# Side-chain edits in an antibody Fv against a probable Fe(2+)-trafficking protein

The target was the probable Fe(2+)-trafficking protein from Polaromonas sp.

Target sequence: MARMVKCIKLGREAEGLDFPPYPGPLGKRLWEEVSKEAWADWMKQQTMLVNENRLNLADARARQYLARQMEKHFFGDGADAVQGYVPPSA

Starting Fv, numbered sequentially along each chain: VH: QVQLVQSGAEVKKPGASVKVSCKASGYTPTDNELHWVRQAPGQGLEWIGYINTKNGKKYYNQKFKNRVTMTRDTSTSTAYMELSRLRSEDTAVYYCAREVYDEEDGVDLFDIWGQGTTLTVSS VL: DIQMTQSPSSLSASVGDRVTITCKASQSPSDFIFPTYNWYQQKPGKAPKLLIYAYSKLASGVPSRFSGSGSGTDFTLTISPVQAEDFATYYCQQDSGGLSTFGAGTKLELK

In silico complex, binder last:
């Protein structure tokens, strides 16, 4: 049976990753909250970030930069920005 | 002193099961994965799987999925790996290893290994 | 599935030599790509000992004659100068979110 998660990026239940895709607490959160589909889209974006910025993943600063971009992509500004806010009807 | 102490050597016949223990001492188990890795005579290291020592969540290498069971007892700080339907190719030294997260470098690493448990499977 | 190709399988060296061991990860149809690479030393009858993690970082207590380098899927361990206690077997490891794959090992022998 495929493992299902409520994907925070897609906003629906979808097949989850087989294991944490990243080290530490961020990896565990991704594994619990992000689907294979949403992760595949991020991987395309990560490849472009690595290539465009010529990132060396042996460098911890490059890994930290990607981790921040990953967090922003999946868990970014939306939750706190929408806390209790409803836009006025026109 | 932080260490992992494993149970002693085992000799088993084909078709039997073995249960290897790994006791943590010198630290309080936290939200860490404990990994099992084996090494057949004259061969390299083969990863078997892990169990999280706090919540019991586990993940097995597909090769072993139908024959391995990992458990832990939080009251004794001891993890266990059971391998069933043993065959001669299961003869190996079995290691447990603690995984920690290095926040500064953003990586997981195995910082402490048990001494190993020798399993011999022979008729 | 990820495979780690480690070469050479064995090599002979004298004390004072410079040796280089290489490791290459296969491409895998994995749903994730953020592996890191580690190196271990193992002496007969002993558990593996971490030498290098995260491509190039020395583990605690490891002398600076050990160094790691590489990026992408190609990685090297260099020992310079080789000392008597360095005759052992060396393993590379790919670590991806807690999942691990090891190379087949390189035995460094006294010439």
């Amino acid at each position: 049976m495929a493992r299902m998660v409520k994907c925070i990026k897609l906003g629906r239940e979808a097949e989850g990753l087989d294991f944490p895709p990243y080290p530490g607490p961020l990896g565990k959160r991704l594994w619990e909250e992000v689907s294979k589909e949403a992760w595949a889209d991020w991987m395309k974006q990560q490849t472009m970030l690595v290539n465009e910025n010529r990132l060396n993943l042996a460098d911890a600063r490059a890994r930290q930069y990607l981790a921040r971009q990953m967090e922003k992509h999946f868990f970014g500004d939306g939750a706190d920005a929408v806390q209790g806010y409803v836009p006025p009807s026109a | 002193q932080v260490q992992l102490v494993q149970s002693g050597a085992e000799v088993k016949k084909p078709g039997a099961s073995v249960k290897v223990s790994c006791k943590a001492s010198g630290y309080t188990p936290t939200d860490n994965e404990l990994h099992w890795v084996r090494q057949a005579p004259g061969q390299g290291l083969e990863w078997i799987g892990y169990i999280n020592t706090k919540n019991g969540k586990k993940y097995y290498n597909q090769k072993f999925k139908n024959r391995v069971t990992m458990t832990r007892d939080t009251s004794t700080s001891t993890a266990y790996m059971e391998l069933s339907r043993l065959r001669s190719e299961d003869t190996a030294v079995y290691y447990c290893a603690r995984e920690v997260y290095d926040e500064e470098d953003g990586v997981d690493l195995f910082d402490i290994w048990g001494q190993g448990t020798t399993l011999t499977v022979s008729s | 599935d990820i495979q780690m190709t480690q070469s050479p399988s064995s090599l002979s060296a004298s004390v004072g030599d410079r040796v280089t061991i290489t490791c290459k990860a296969s491409q895998s149809p994995s749903d994730f790509i953020f592996p890191t690479y580690n190196w271990y030393q193992q002496k007969p009858g002993k558990a593996p000992k971490l030498l290098i993690y995260a491509y190039s970082k020395l583990a605690s207590g490891v002398p600076s004659r050990f160094s790691g380098s590489g990026s992408g899927t190609d990685f090297t361990l260099t020992i310079s100068p080789v000392q008597a206690e360095d005759f052992a077997t060396y393993y590379c490891q790919q670590d991806s979110g807690g999942l691990s794959t090891f190379g087949a090992g390189t035995k460094l022998e006294l010439k």

All structures and outcomes described here were computed predictions, and none was tested by experiment.

## VH E33Q

VH E33, in CDR-H1, formed a salt bridge with K28 on a target helix. Were the binder to take on E33Q, the predicted result would be essentially no change in binding. The glutamine still lay against target K28, suggesting that the charge was dispensable at this length. The starting design remained the running best.

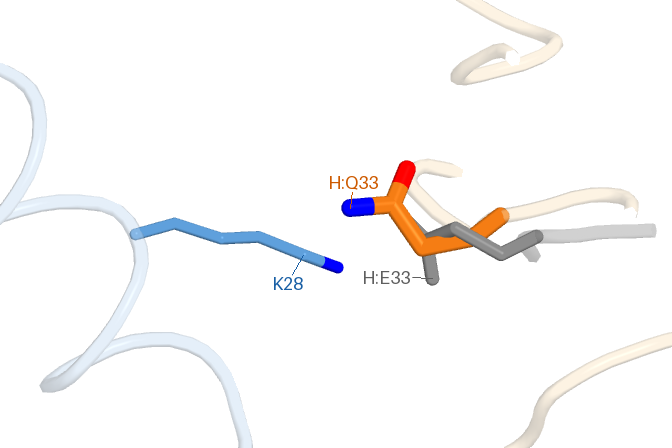
VH E33Q and target K28, with the old side chain in gray, the new one in orange and the target residue in blue. Throughout, dashed lines are the polar contacts of just the one model drawn; the text goes by what most predictions agree on, which may be fewer bonds.

## VL I33P/L99Y

VL I33 (CDR-L1) rested against target M43, and VL L99 (CDR-L3) against target F19. Relative to the running best, I33P/L99Y was predicted to be neutral for binding. The proline touched target P21, W39, M43 and Q46, while the tyrosine stayed on F19. A lost backbone hydrogen bond between VH D105 and target R63 may have offset any benefit. Neither edit was kept.

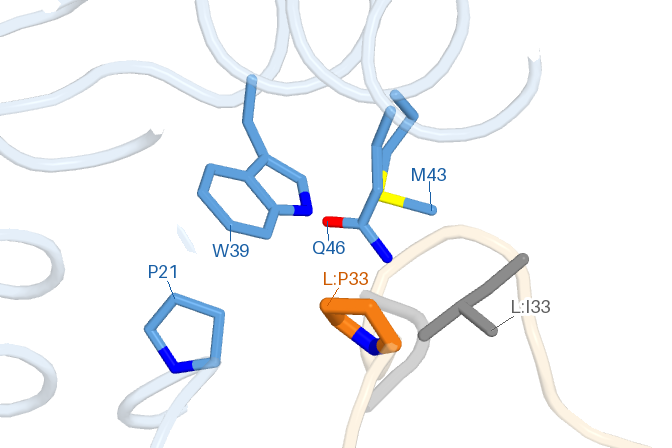
VL I33P with target P21, W39, M43 and Q46.

## VL I33F/G97P

This variant replaced VL I33, which contacted target M43, and VL G97 in CDR-L3, which only grazed target P20, Y22 and P23. Its modelled affinity was higher than that of the running best. Both new residues met target F19, and the proline also reached P21. Covering this hydrophobic loop plausibly outweighed the loss of the VL L99 contact with target F19 and the VH K57 salt bridge to target E32. Neither edit could be credited alone, and both were carried forward.

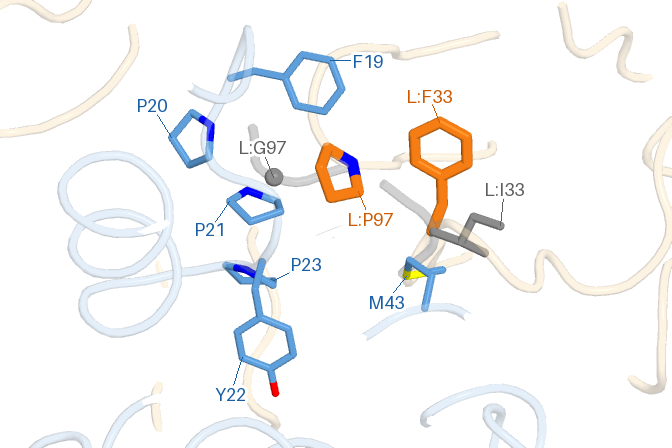
VL I33F/G97P with target F19, P20, P21, Y22, P23 and M43.

## VH D31Q

VH D31, in CDR-H1, held target K28 through a salt bridge, a backbone hydrogen bond and close packing. With D31Q, the binder was expected to bind far less readily. The glutamine found no stable partner, and new VH contacts with target D18 and F19 did not compensate. A short acidic side chain therefore seemed well matched to the lysine, and the edit was dropped.

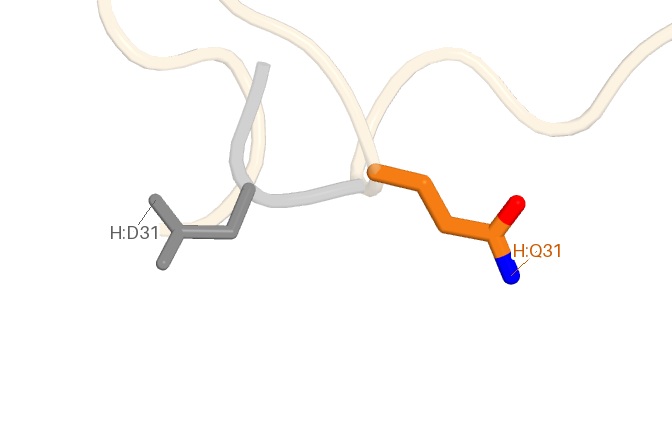
VH D31Q, with the old binder superposed on the new pose and no target residue near enough to draw.

## VH Y59L/VL D31Y

VH Y59 (CDR-H2) lay against target F19, whereas VL D31 (CDR-L1) only brushed target M43 and T47. With both edits, computed binding went down. The leucine retained target F19, and the tyrosine contacted F19 and P21, with hydrogen bonds to F19 and W39. VL P97 lost target F19, perhaps because the tyrosine competed for that surface, although the two edits' effects could not be separated. Both were discarded.

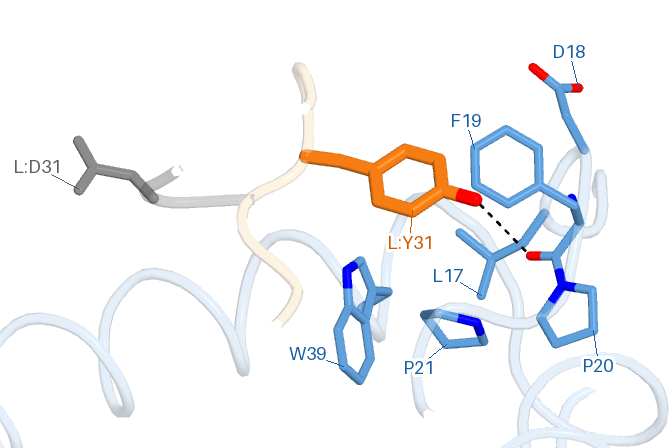
VL D31Y with target L17, D18, F19, P20, P21 and W39, the old binder superposed on the new pose.

## VL G98W

VL G98, in CDR-L3, made marginal contact with target F19. Predicted affinity with G98W showed no real departure from the running best. The tryptophan settled on target F19, but VH Y59 lost that residue and VL P97 lost target P21. The large ring apparently traded one set of contacts for another, and it was not retained.

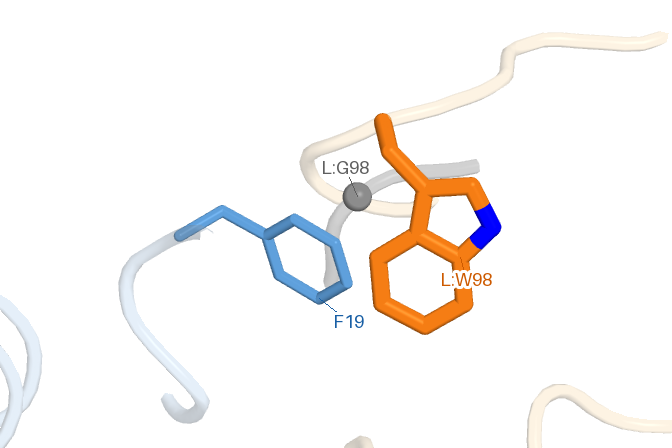
VL G98W with target F19.

## VH E33D

In the running best, VH E33 was only just in contact with target K28. Shortening it to aspartate would, by prediction, bring a loss of binding. VH D33 had no steady target contact, VH D31 lost its backbone hydrogen bond to target K28, and VH Y101 left target P25. Since glutamine had been tolerated, length appeared to matter more than charge. Glutamate was kept.

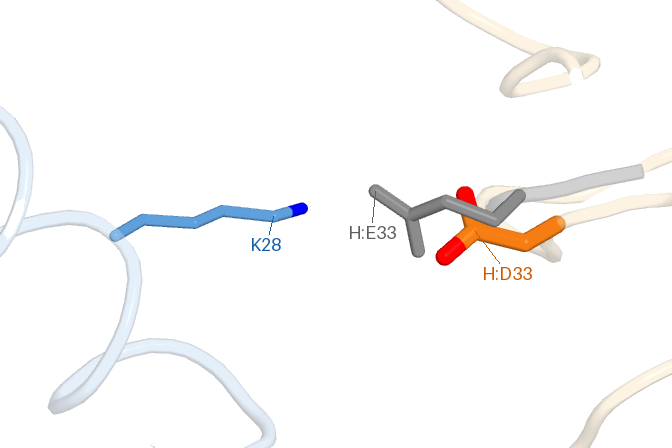
VH E33D with target K28.

## VH V107W/VL Y55F

VH V107 (CDR-H3) skimmed target P23 and R63, and VL Y55 (CDR-L2) sat against target A58. The paired edits were predicted to be strongly detrimental to binding. The tryptophan covered target Y22 and P23, and the phenylalanine L57, A58 and R63, but VH D31 and VH D105 lost their backbone hydrogen bonds to the target. Either the added bulk or the missing hydroxyl could have disturbed the fit. Neither edit went forward.

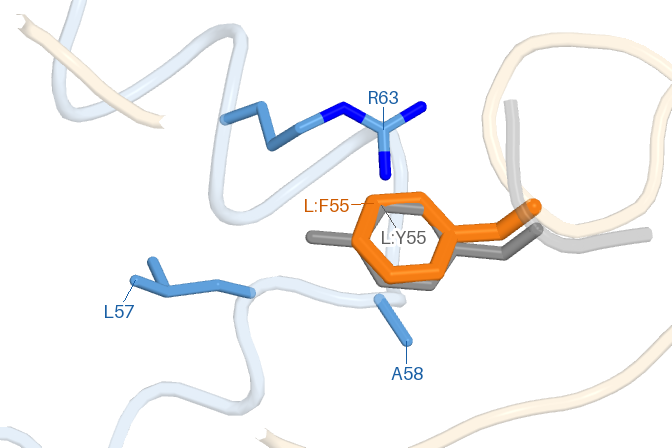
VL Y55F with target L57, A58 and R63.

## VL F33L

VL F33, introduced earlier, leaned on target F19. The F33L variant's computed affinity was about the same as that of the running best. The leucine instead contacted target M43, Q46 and L57, while CDR-H3 picked up contacts with target Y85. The position seemed able to use alternative surfaces without needing an aromatic ring. Phenylalanine stayed.

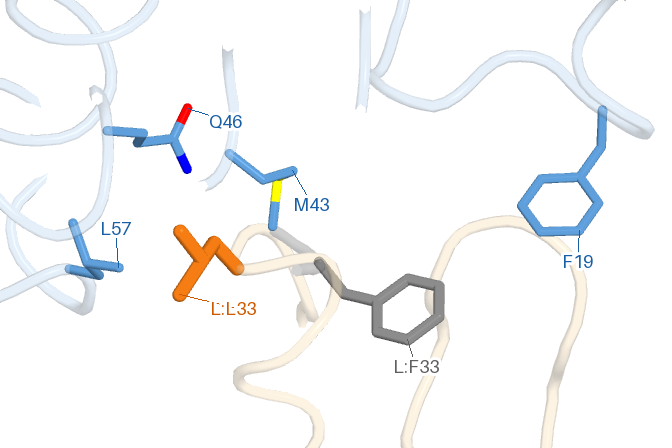
VL F33L with target F19, M43, Q46 and L57.

## VH D31Q/D108H

VH D31 was paired with target K28, and VH D108, in CDR-H3, lay against target P23. Carrying D31Q/D108H, the binder was predicted to bind much less readily. No reliable pose emerged, so contacts could not explain the result. D31Q alone had already been very costly, leaving the histidine's contribution unknown. Both aspartates were retained.

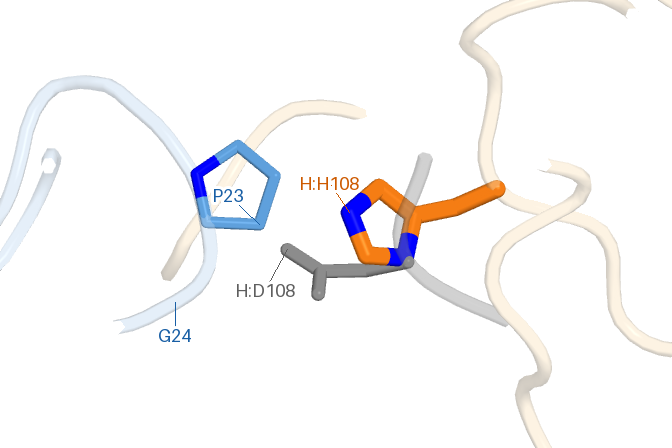
VH D108H with target P23 and G24.

## VH D108I

Here VH D108, the neighbor of target P23, was replaced alone. With D108I, modelled binding fell steeply. The isoleucine scarcely reached target P23, and VH D31 lost both its salt bridge and its hydrogen bond to target K28. The aspartate may have supported a CDR-H3 shape that a branched, nonpolar residue could not, with consequences across the interface. The edit was rejected.

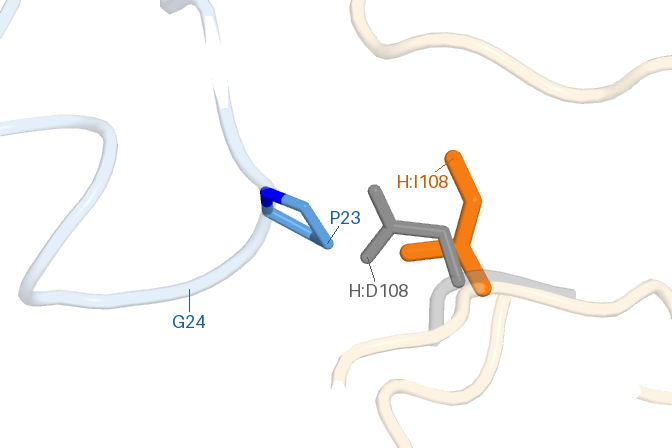
VH D108I with target P23 and G24.

## VL A54Y

VL A54, in CDR-L2, lightly touched target A58 and R63. Predicted affinity with A54Y showed a large decline from the running best. The tyrosine packed against target R63 and hydrogen-bonded to it, but the pose shifted, separating VL Y55 from target A58 and VL P97 from target F19. There was probably too little room for the ring in the original arrangement, and alanine was kept.

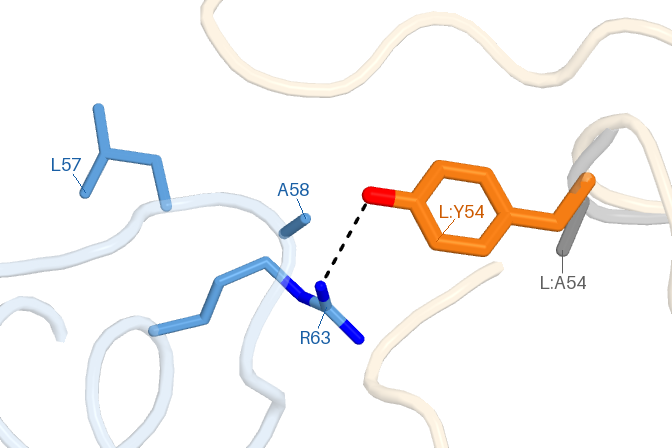
VL A54Y with target L57, A58 and R63, the old binder superposed on the new pose.

## VH D105Q

VH D105, in CDR-H3, made a backbone hydrogen bond to R63 on a target helix. Were the binder to take on D105Q, the expected result would be a large improvement in binding. The glutamine preserved that bond and added one through its side chain. VH V107 also closed against target R63, and VH E103 gained a backbone hydrogen bond to target Q64. The longer side chain probably reached the arginine better. This variant became the running best.

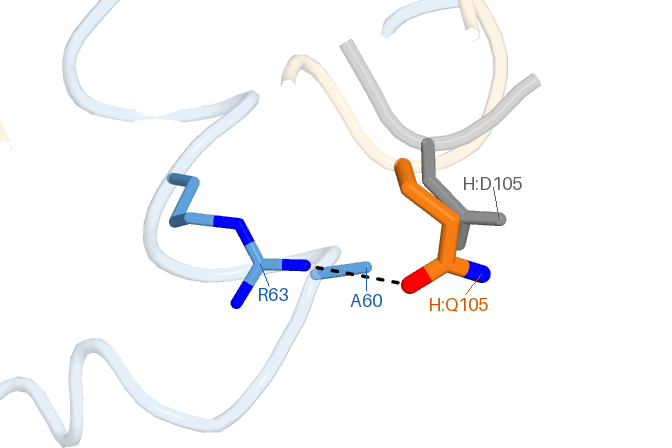
VH D105Q with target A60 and R63.

## VL F32A

VL F32, in CDR-L1, made only glancing contact with target W39 and M43. Relative to the running best, F32A was modelled as neutral for binding. The alanine was similarly peripheral to target P21, W39 and M43, while neighboring VL F33 and VL F34 rearranged their contacts. The ring apparently contributed little in this background. The edit was not adopted.

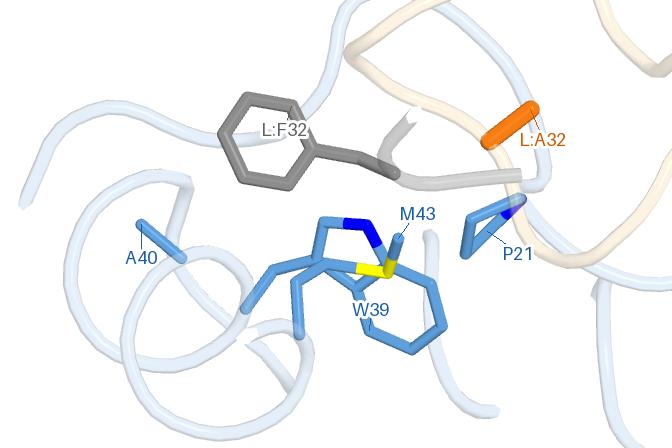
VL F32A with target P21, W39, A40 and M43.

## VH E33D in the VH Q105 background

In this running best, VH E33 again formed a salt bridge with target K28. The E33D variant's predicted affinity was slightly lower. As before, the aspartate made no lasting target contact, and this time VH D31 no longer packed against target K28. This was again consistent with a side chain too short for the site, and glutamate remained.

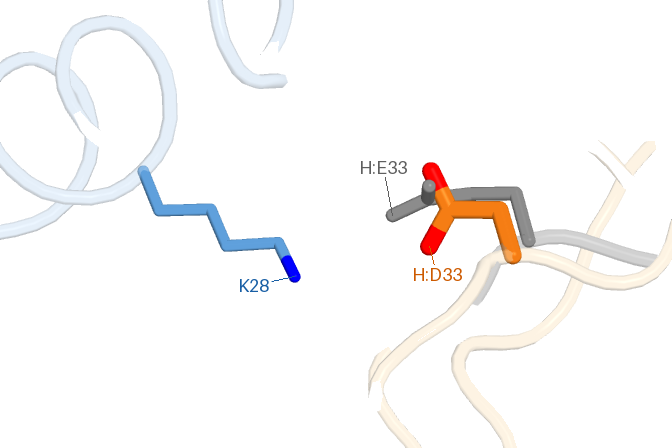
VH E33D with target K28.

## VH G106V

VH G106, in CDR-H3, hardly touched target Y22, P23 and Q64. With G106V, the binder was predicted to bind slightly more readily. The valine nestled against target Y22, R63 and Q64, plausibly filling space between loop and helix. VH K57 regained its salt bridge to target E32, while VH E103 lost its bond to target Q64, which may have limited the gain. The edit was carried forward.

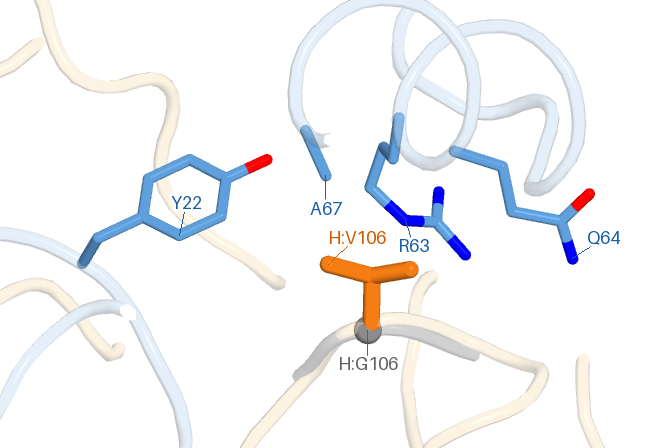
VH G106V with target Y22, R63, Q64 and A67.

## VH Q105E

VH Q105 hydrogen-bonded to target R63 through both backbone and side chain. With Q105E, computed binding stayed about where it was. The glutamate kept the backbone bond and formed a salt bridge with the same arginine. As an acid of equal length served comparably, the earlier gain from D105Q probably reflected reach more than removal of charge. Glutamine was retained.

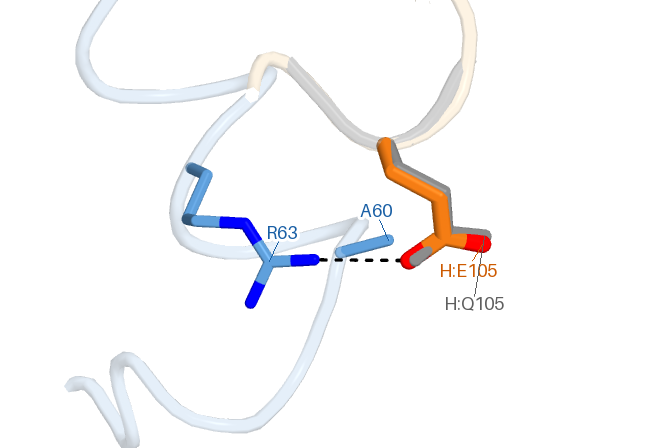
VH Q105E with target A60 and R63.

## VH D105Q/G106V with VL I33F/G97P

The best design overall combined these edits and was predicted to bind far better than the starting Fv.

Final sequence: VH: QVQLVQSGAEVKKPGASVKVSCKASGYTPTDNELHWVRQAPGQGLEWIGYINTKNGKKYYNQKFKNRVTMTRDTSTSTAYMELSRLRSEDTAVYYCAREVYDEEQVVDLFDIWGQGTTLTVSS VL: DIQMTQSPSSLSASVGDRVTITCKASQSPSDFFFPTYNWYQQKPGKAPKLLIYAYSKLASGVPSRFSGSGSGTDFTLTISPVQAEDFATYYCQQDSPGLSTFGAGTKLELK

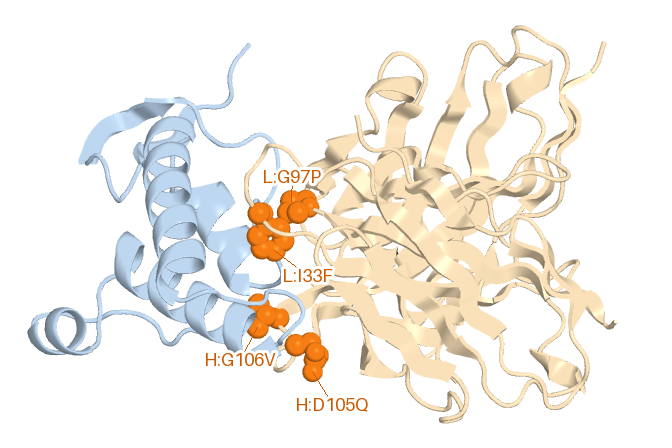
The final complex, with the target in pale blue, the binder in pale orange and the side chains that differ from the start as orange spheres.

The predictions favored a binder that covered the target loop from F19 to G24 and made polar contacts with nearby helices. At target K28, they favored aspartate at VH 31 and the length of glutamate or glutamine at VH 33. At target R63 and Q64, they favored glutamine or glutamate at VH 105, with a small further benefit from valine at VH 106.

The loop was covered largely by rings: VH Y59 and VL P97 on target F19, VL F33 on target Y22, and VH Y101 on target P23 to P25. Beside target P23, aspartate was much preferred to isoleucine at VH 108. Leucine served about as well as phenylalanine at VL 33, and VL 32 needed no large side chain.

The predictions disfavored glutamine at VH 31, a shorter acid at VH 33 and a bulky ring at VL 54, as well as the pairs VH V107W/VL Y55F and VH Y59L/VL D31Y. Added aromatic bulk often brought new local contacts at the expense of existing ones, so the favored course was to extend toward target R63 while preserving the hold on target K28 and the loop.